# A helical minibinder against an LEA-2 domain protein

The target was a late embryogenesis abundant protein of the LEA-2 subgroup, from Nitrososphaerota.

Target sequence: MSAFGYSQYAAASQIGVEITESDLVEKTDLGSAYNVELKFENPSLLMLTAGETDFFVIADGQTIGEGQLEPFTLPALGNKEVKGTFQTSTEINSENTPVVKISGVSKYDVFFTTIDVPFVFYPTEEQAREFIHQE

Its site comprised a helical stretch near the N-terminus, loops bearing Pro43 to Met47 and Leu77, and a loop presenting Phe111 and Phe112 between the strand residues Val110 and Thr113. The binder, 86 residues long, faced this site with its first two helices.

Starting design: SEKEEKVEAMVDNMLEAAEDAVAEEKEEAEENGDEEEARRRIRRLIIQLIPEFLFIIRSAIRRGVSPRLILRLTRKTRRVLRRLLQ

Folding the sequences together gives this model.
């Protein structure tokens, strides 16, 4: 019940997430590594502070990679571009662009409690091609 | 106490953010001349503030924060809400 009040409230106020930058750092036969930035939008009047956050990139229902975001603080009614990294062991053919999903759970320290807030973002086809270098 | 300082800071940050958002709405309305839309957005913000304030207060009560501080923060929040509605 520790997150009771925020959990009931948060169902109506979702934290928005979108990818704003992806830069390939290294590509090998074993996979690719990227520097990424994700923009989080906080619609609440509560300042939210998160530690290191794991996220996954899923294509056609299969996890193709995982990453980590640096700790961050979302200002009340504001947004933050959060830096992180992403690694994949899978190459995807550019002719068959899959539906891509970015998914994770941010753990916010809100005063006396920690609140787990899931996030999901569906990049556009153009964004997915930029995020995942298929060639 | 550390708990009481955190509760007060959280409420102060919330109220400051609300006041800043209302001020920005009024400034934009002055530039664009759409005061009725600004009033609607301000009303929505005020309605949002109430449950978020109650979340802080319920959490504070569960942690044993003094009733005196709770009452002071409640009165402070009411004063800010009245000002935002003007």
């Amino acid at each position: 019940m520790s997150a009771f009040g925020y959990s009931q409230y948060a169902a109506a106020s979702q934290i928005g997430v979108e990818i704003t930058e992806s830069d390939l750092v290294e590509k090998t036969d074993l996979g690719s590594a990227y520097n990424v930035e994700l923009k989080f939008e906080n619609p609440s009047l509560l300042m939210l502070t998160a530690g290191e956050t794991d996220f996954f990139v899923i294509a056609d229902g299969q996890t193709i990679g995982e990453g980590q975001l640096e700790p961050f603080t979302l200002p009340a009614l504001g947004n933050k571009e959060v830096k992180g990294t992403f690694q994949t062991s899978t190459e995807i053919n550019s002719e068959n662009t899959p539906v891509v999903k970015i998914s994770g759970v941010s753990k916010y320290d809100v005063f006396f409690t920690t609140i787990d807030v899931p996030f999901v973002f569906y990049p556009t086809e153009e964004q997915a091609r930029e995020f995942i270098h298929q060639e | 106490s550390e708990k009481e300082e955190k509760v007060e800071a959280m409420v102060d940050n919330m109220l400051e953010a609300a006041e800043d958002a209302v001020a920005e709405e009024k400034e934009e309305a002055e530039e664009n001349g759409d005061e009725e839309e600004a009033r609607r957005r301000i009303r929505r913000l005020i309605i949002q503030l109430i449950p978020e304030f109650l979340f802080i207060i319920r959490s504070a009560i569960r942690r044993g924060v003094s009733p005196r501080l709770i009452l002071r923060l409640t009165r402070k929040t009411r004063r800010v809400l009245r000002r935002l509605l003007q």

The structures and binding outcomes described here all came from computation, and none was measured. Each variant was made from the running best and compared with it. Substitutions always refer to binder residues.

## Ala60→Tyr

Ala60, in the second helix, rested against the target's Phe111. With tyrosine there, the predicted interface became weaker, and the starting design was retained. Tyr60 reached both Phe111 and Phe112, but the binder's Val7 lost Phe111, its Leu45 lost the target's Leu77, and its Glu52 lost the target's Ser44. The bulky ring probably disturbed the fit, costing more elsewhere than it gained locally.

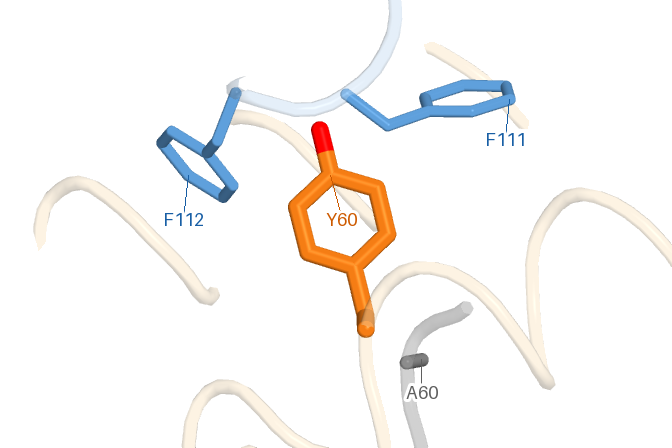
Ala60→Tyr beside the target's Phe111 and Phe112, with the old side chain in gray, the new one in orange and target residues in blue. Here and below, any dashes link polar atoms that lie close in one sampled model; the discussion ignores those that don't recur across predictions.

## Val7→Thr + Met14→Arg

In the first helix, Val7 touched the target's Phe111 and Phe112, and Met14 touched its Leu45. Predicted affinity declined steeply from the running best, and the pair was discarded. The variant could not be placed reliably on the target. Both substitutions brought polar groups to nonpolar contacts, where shedding water would be costly, but their separate effects were unknown.

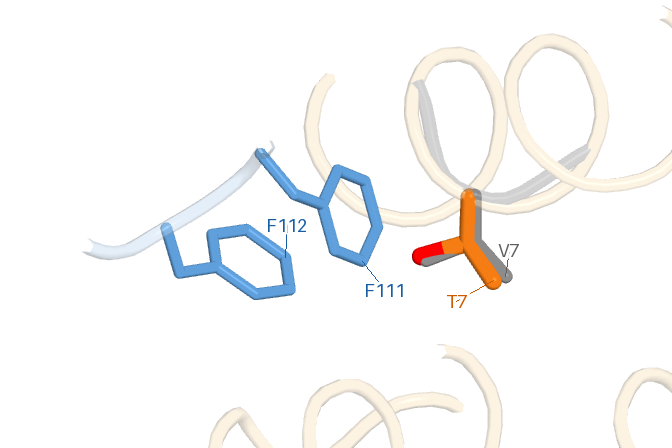
Val7→Thr near the target's Phe111 and Phe112, with the variant superimposed on the earlier design's pose.

## Val7→Leu + Ile56→Leu

Val7 lay against the target's two loop phenylalanines, while Ile56, in the second helix, met its Leu46. Next to the running best, this variant was predicted to bind better, and it became the new running best. Leu7 touched only Phe111, and Leu56 kept Leu46. The binder's Met14 also reached Leu46, and its Glu52 gained a hydrogen bond to the target's Ser44. Leucine preserves nonpolar character and suits a helix better than β-branched residues do, which may have improved the fit. Neither substitution could be credited alone.

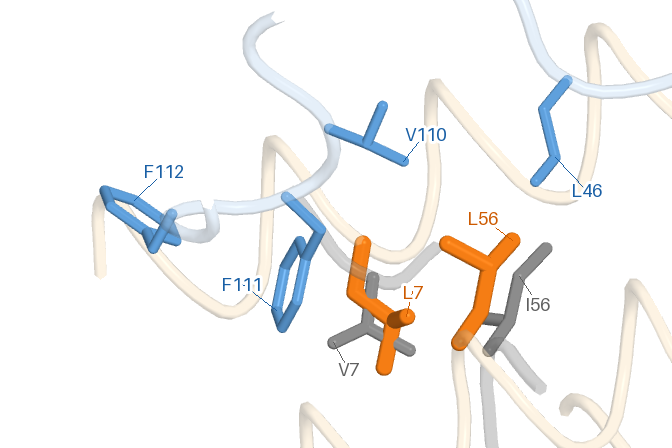
Val7→Leu and Ile56→Leu among the target's Leu46, Val110, Phe111 and Phe112.

## Ser59→Glu

Ser59, in the second helix, contacted the target's Phe111. Computed affinity following the change to glutamate was essentially unchanged, so serine stayed. Glu59 kept that contact and formed a hydrogen bond to the target's Thr113. The bond may only have repaid the cost of drawing a carboxylate partly out of water.

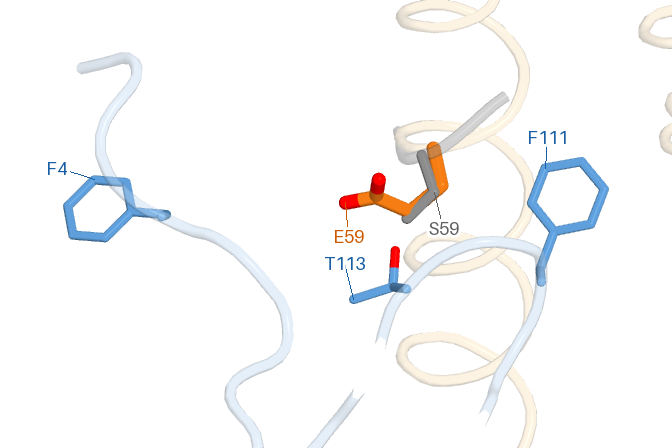
Ser59→Glu with the target's Phe4, Phe111 and Thr113.

## Arg63→Met

Arg63, late in the second helix, lay against the target's Phe112 and hydrogen-bonded to its backbone. The methionine variant was expected to bind about as tightly as the running best and was not adopted. Met63 kept the packing without the bond. The binder's Arg58 reached the target's Phe4 and its Arg62 bonded to Thr113, while its Met14 lost the target's Leu45. The backbone bond seemed dispensable, although these shifts could have compensated for it.

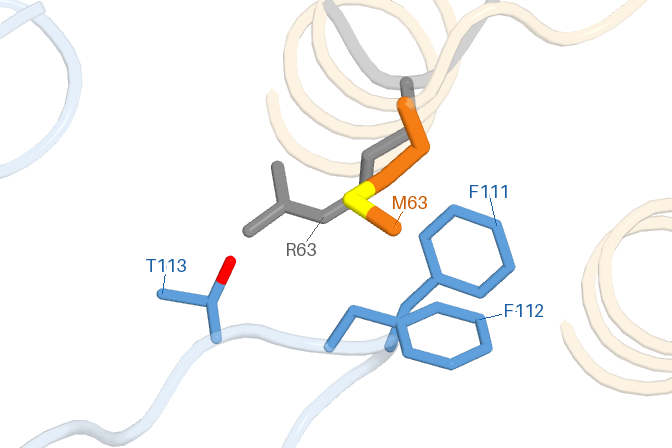
Arg63→Met beside the target's Phe111, Phe112 and Thr113.

## Lys6→Glu

Lys6, in the first helix, touched the target's Phe111 and Phe112. Reversing its charge kept predicted affinity about where it was, and lysine remained. Glu6 touched the same two rings, suggesting that the contact relied on the methylene groups both side chains share.

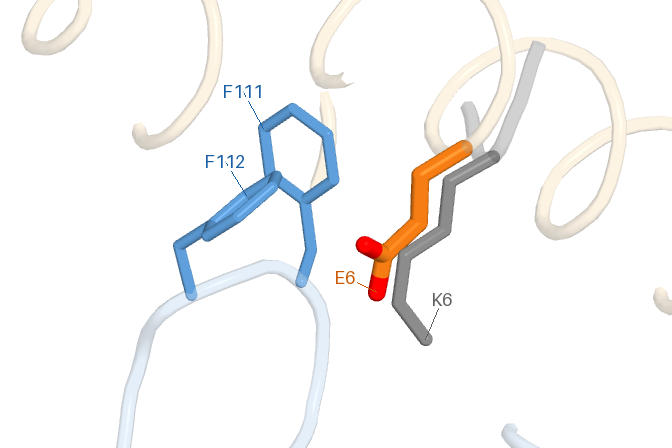
Lys6→Glu next to the target's Phe111 and Phe112.

## Leu49→Ile + Arg63→Leu

Leu49, in the second helix, met the target's Leu45, and Arg63 made its packing contact and backbone bond with Phe112. The modelled interface became neither stronger nor weaker, and the pair was set aside. Ile49 kept its partner, while Leu63 touched Phe111 and Phe112 without the bond. The binder's Ala18 gained contact with the target's Leu45 as the binder's own Leu45 lost it, and Glu52 bonded to the backbone of the target's Leu46. These exchanges apparently balanced out.

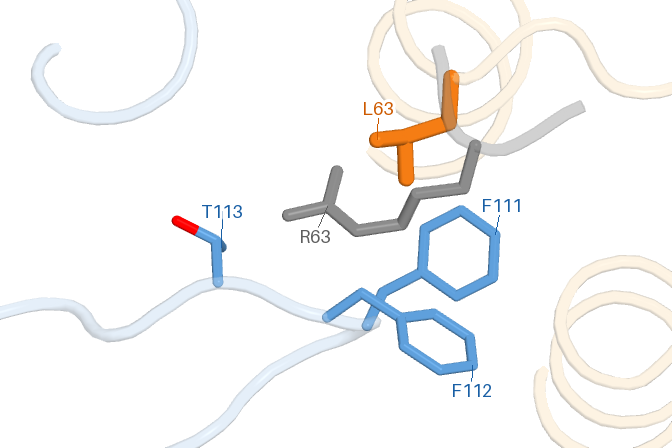
Arg63→Leu with the target's Phe111, Phe112 and Thr113.

## Phe55→Glu

Phe55, in the second helix, bridged the target's Phe4, Leu46 and Val110. With glutamate, predicted affinity declined from the running best, so phenylalanine was kept. Glu55 still touched Phe4 and bonded to the target's Ser7, but it lost Leu46 and Val110, and the binder's Glu52 lost its bond to Ser44. A new polar contact was probably poor compensation for a ring that covered nonpolar surface from separate parts of the target.

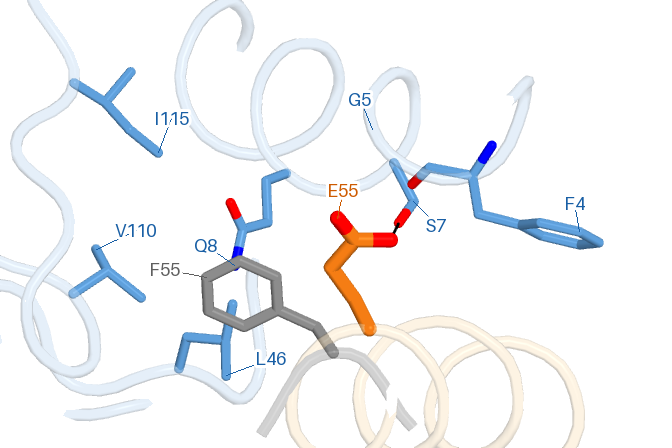
Phe55→Glu amid target residues including Phe4, Ser7, Leu46 and Val110.

## Ser59→Leu

The small Ser59 touched only the target's Phe111. Next to the running best, the leucine variant was predicted to bind better, and it was carried forward. Leu59 spanned the target's Val110, Phe111 and Thr113. The binder's Arg63 and Val65 also reached Phe111, and its Phe55 exchanged Val110 for Ile115, although Glu52 gave up its Ser44 bond and its packing against Leu46. Since glutamate had brought no gain here, the benefit probably came from nonpolar bulk rather than length alone.

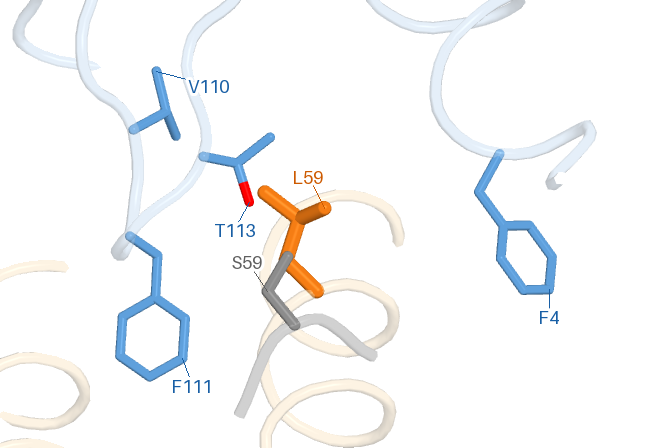
Ser59→Leu against the target's Phe4, Val110, Phe111 and Thr113.

## Arg63→Lys

Arg63 now touched the target's Phe111 as well as Phe112, and still bonded to the latter's backbone. Computed affinity with lysine turned out much the same, and arginine stayed. Lys63 reproduced all these contacts, as suited another long, flexible hydrogen-bond donor.

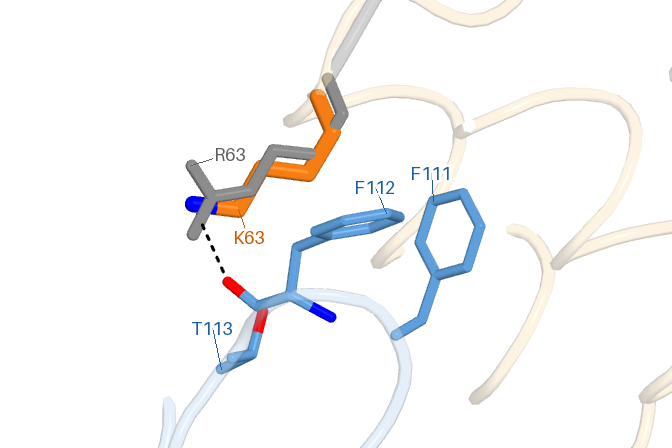
Arg63→Lys alongside the target's Phe111, Phe112 and Thr113.

## Asn32→Thr

Asn32, in the first helix, had no persistent contact with the target. The threonine variant was expected to bind just as tightly and was not retained. Thr32 also lay away from the interface, which probably explained the indifference.

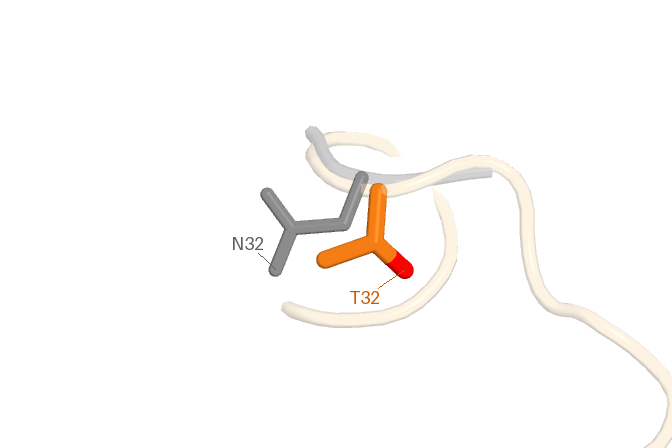
Asn32→Thr, with no target residue near enough to be shown.

## Glu24→Ala + Arg63→Lys

Glu24, in the first helix, made no lasting target contact, whereas Arg63 engaged the target's Phe111 and Phe112. Together the substitutions left predicted affinity about level, and the running best stood. Ala24 stayed clear of the target, Lys63 preserved arginine's contacts, and the binder's Arg62 reached the target's Phe4. As lysine alone had been neutral, Glu24 appeared to matter little.

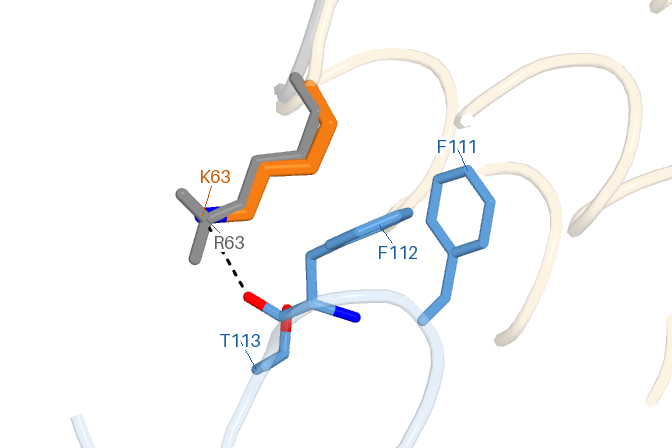
Arg63→Lys from the double variant, near the target's Phe111, Phe112 and Thr113.

## Glu16→Gln

Glu16, also in the first helix, had no regular partner on the target. With glutamine, the modelled interface was neither stronger nor weaker, and glutamate was kept. Gln16 found no partner either, so this charge seemed unimportant to recognition.

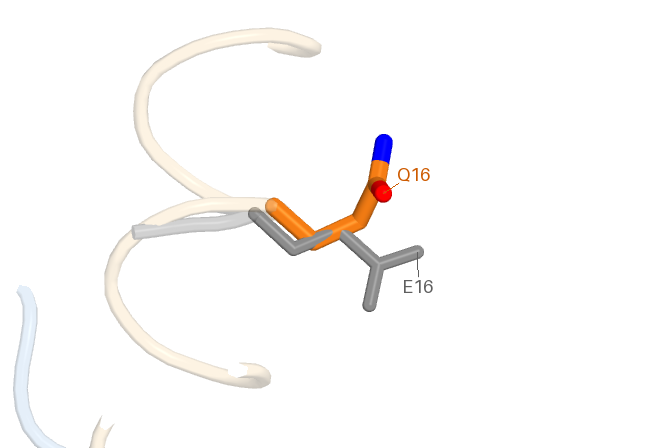
Glu16→Gln, with no target residue within drawing range.

## Leu56→Gln

In the running best, Leu56 had come to rest against the target's Phe111. Glutamine brought a large decline in predicted affinity and was rejected. No dependable bound arrangement emerged. Isoleucine and leucine had both been accommodated here, so the likely difficulty was a polar amide in a nonpolar environment with little to satisfy its hydrogen bonds.

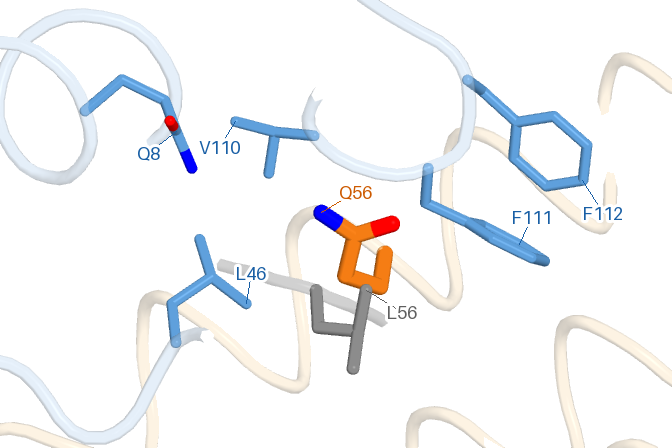
Leu56→Gln near the target's Gln8, Leu46, Val110, Phe111 and Phe112.

## Ala60→Ile + Val65→Leu

Ala60 and Val65, the latter in the loop after the second helix, both touched the target's Phe111. Next to the running best, this variant was predicted to bind far worse, and it was dropped. Leu65 kept Phe111, but Ile60 had no stable target contact. The binder's Lys6 lost both phenylalanines and its Phe55 lost the target's Gln8, while Glu52 gained bonds to Ser44 and the Leu46 backbone. Crowding at position 60 would agree with the tyrosine result, although Leu65 could have shared the blame.

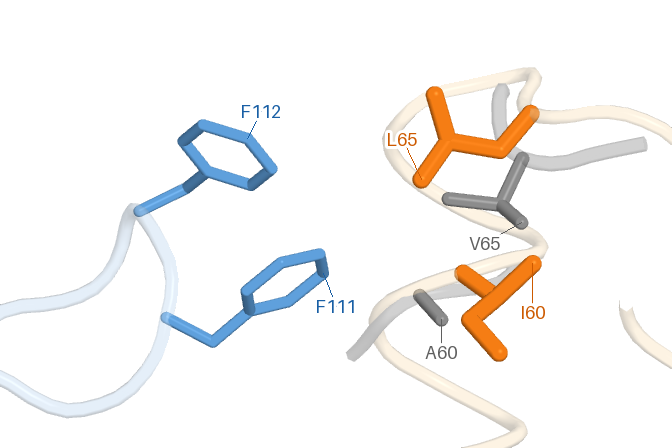
Ala60→Ile and Val65→Leu beside the target's Phe111 and Phe112.

## Glu2→Asp

Glu2, at the start of the first helix, only grazed the target's Phe112. Computed affinity following the change to aspartate was about the same, and glutamate remained. The shorter Asp2 made no consistent contact, suggesting that the glancing one had been worth little.

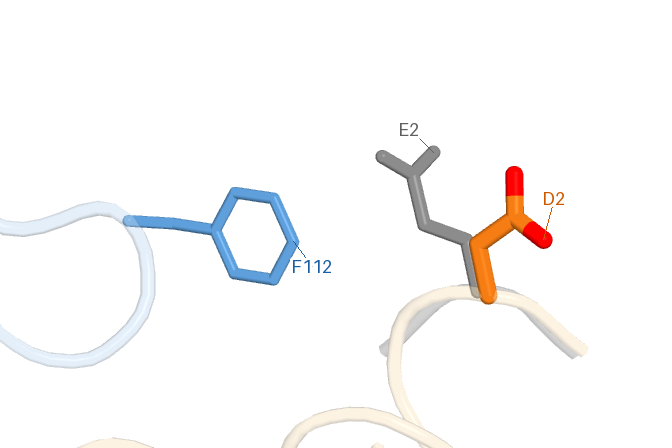
Glu2→Asp near the target's Phe112.

## What the target favored

The best design overall carried Val7→Leu + Ile56→Leu + Ser59→Leu. It was predicted to bind far better than the starting design, with a confidently modelled interface.

Final design: SEKEEKLEAMVDNMLEAAEDAVAEEKEEAEENGDEEEARRRIRRLIIQLIPEFLFLIRLAIRRGVSPRLILRLTRKTRRVLRRLLQ

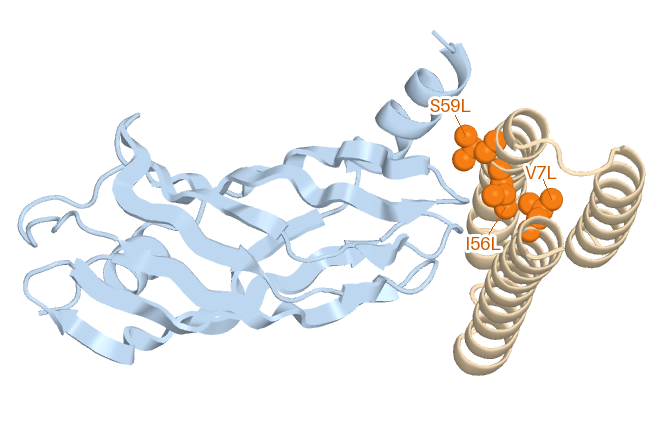
The final complex, with the target in pale blue, the binder in pale orange and side chains that differ from the start as orange spheres.

The predictions favored a close nonpolar fit around the target's Phe111, with leucines at binder positions 7, 56 and 59 and the small Ala60 alongside. They also favored keeping the ring of Phe55, which finally touched the target's Phe4, Gln8, Leu46 and Ile115.

In the final model, the binder's Met10 covered Val110 and Phe111, while Met14 and Leu49 met the target's Leu46 and Leu45, respectively. The binder's Gln48 and Glu52 hydrogen-bonded to the target backbone at Pro43 and Leu45, although neither was varied. Binder position 63 accepted long charged or nonpolar side chains, position 6 accepted either charge, and the changes at 2, 16, 24 and 32 made little predicted difference.

The predictions argued against polar replacements at binder positions 55 and 56, against making 7 and 14 polar together, and against added bulk at 60. New hydrogen bonds did not by themselves raise predicted affinity, whereas nonpolar side chains of suitable size and shape did.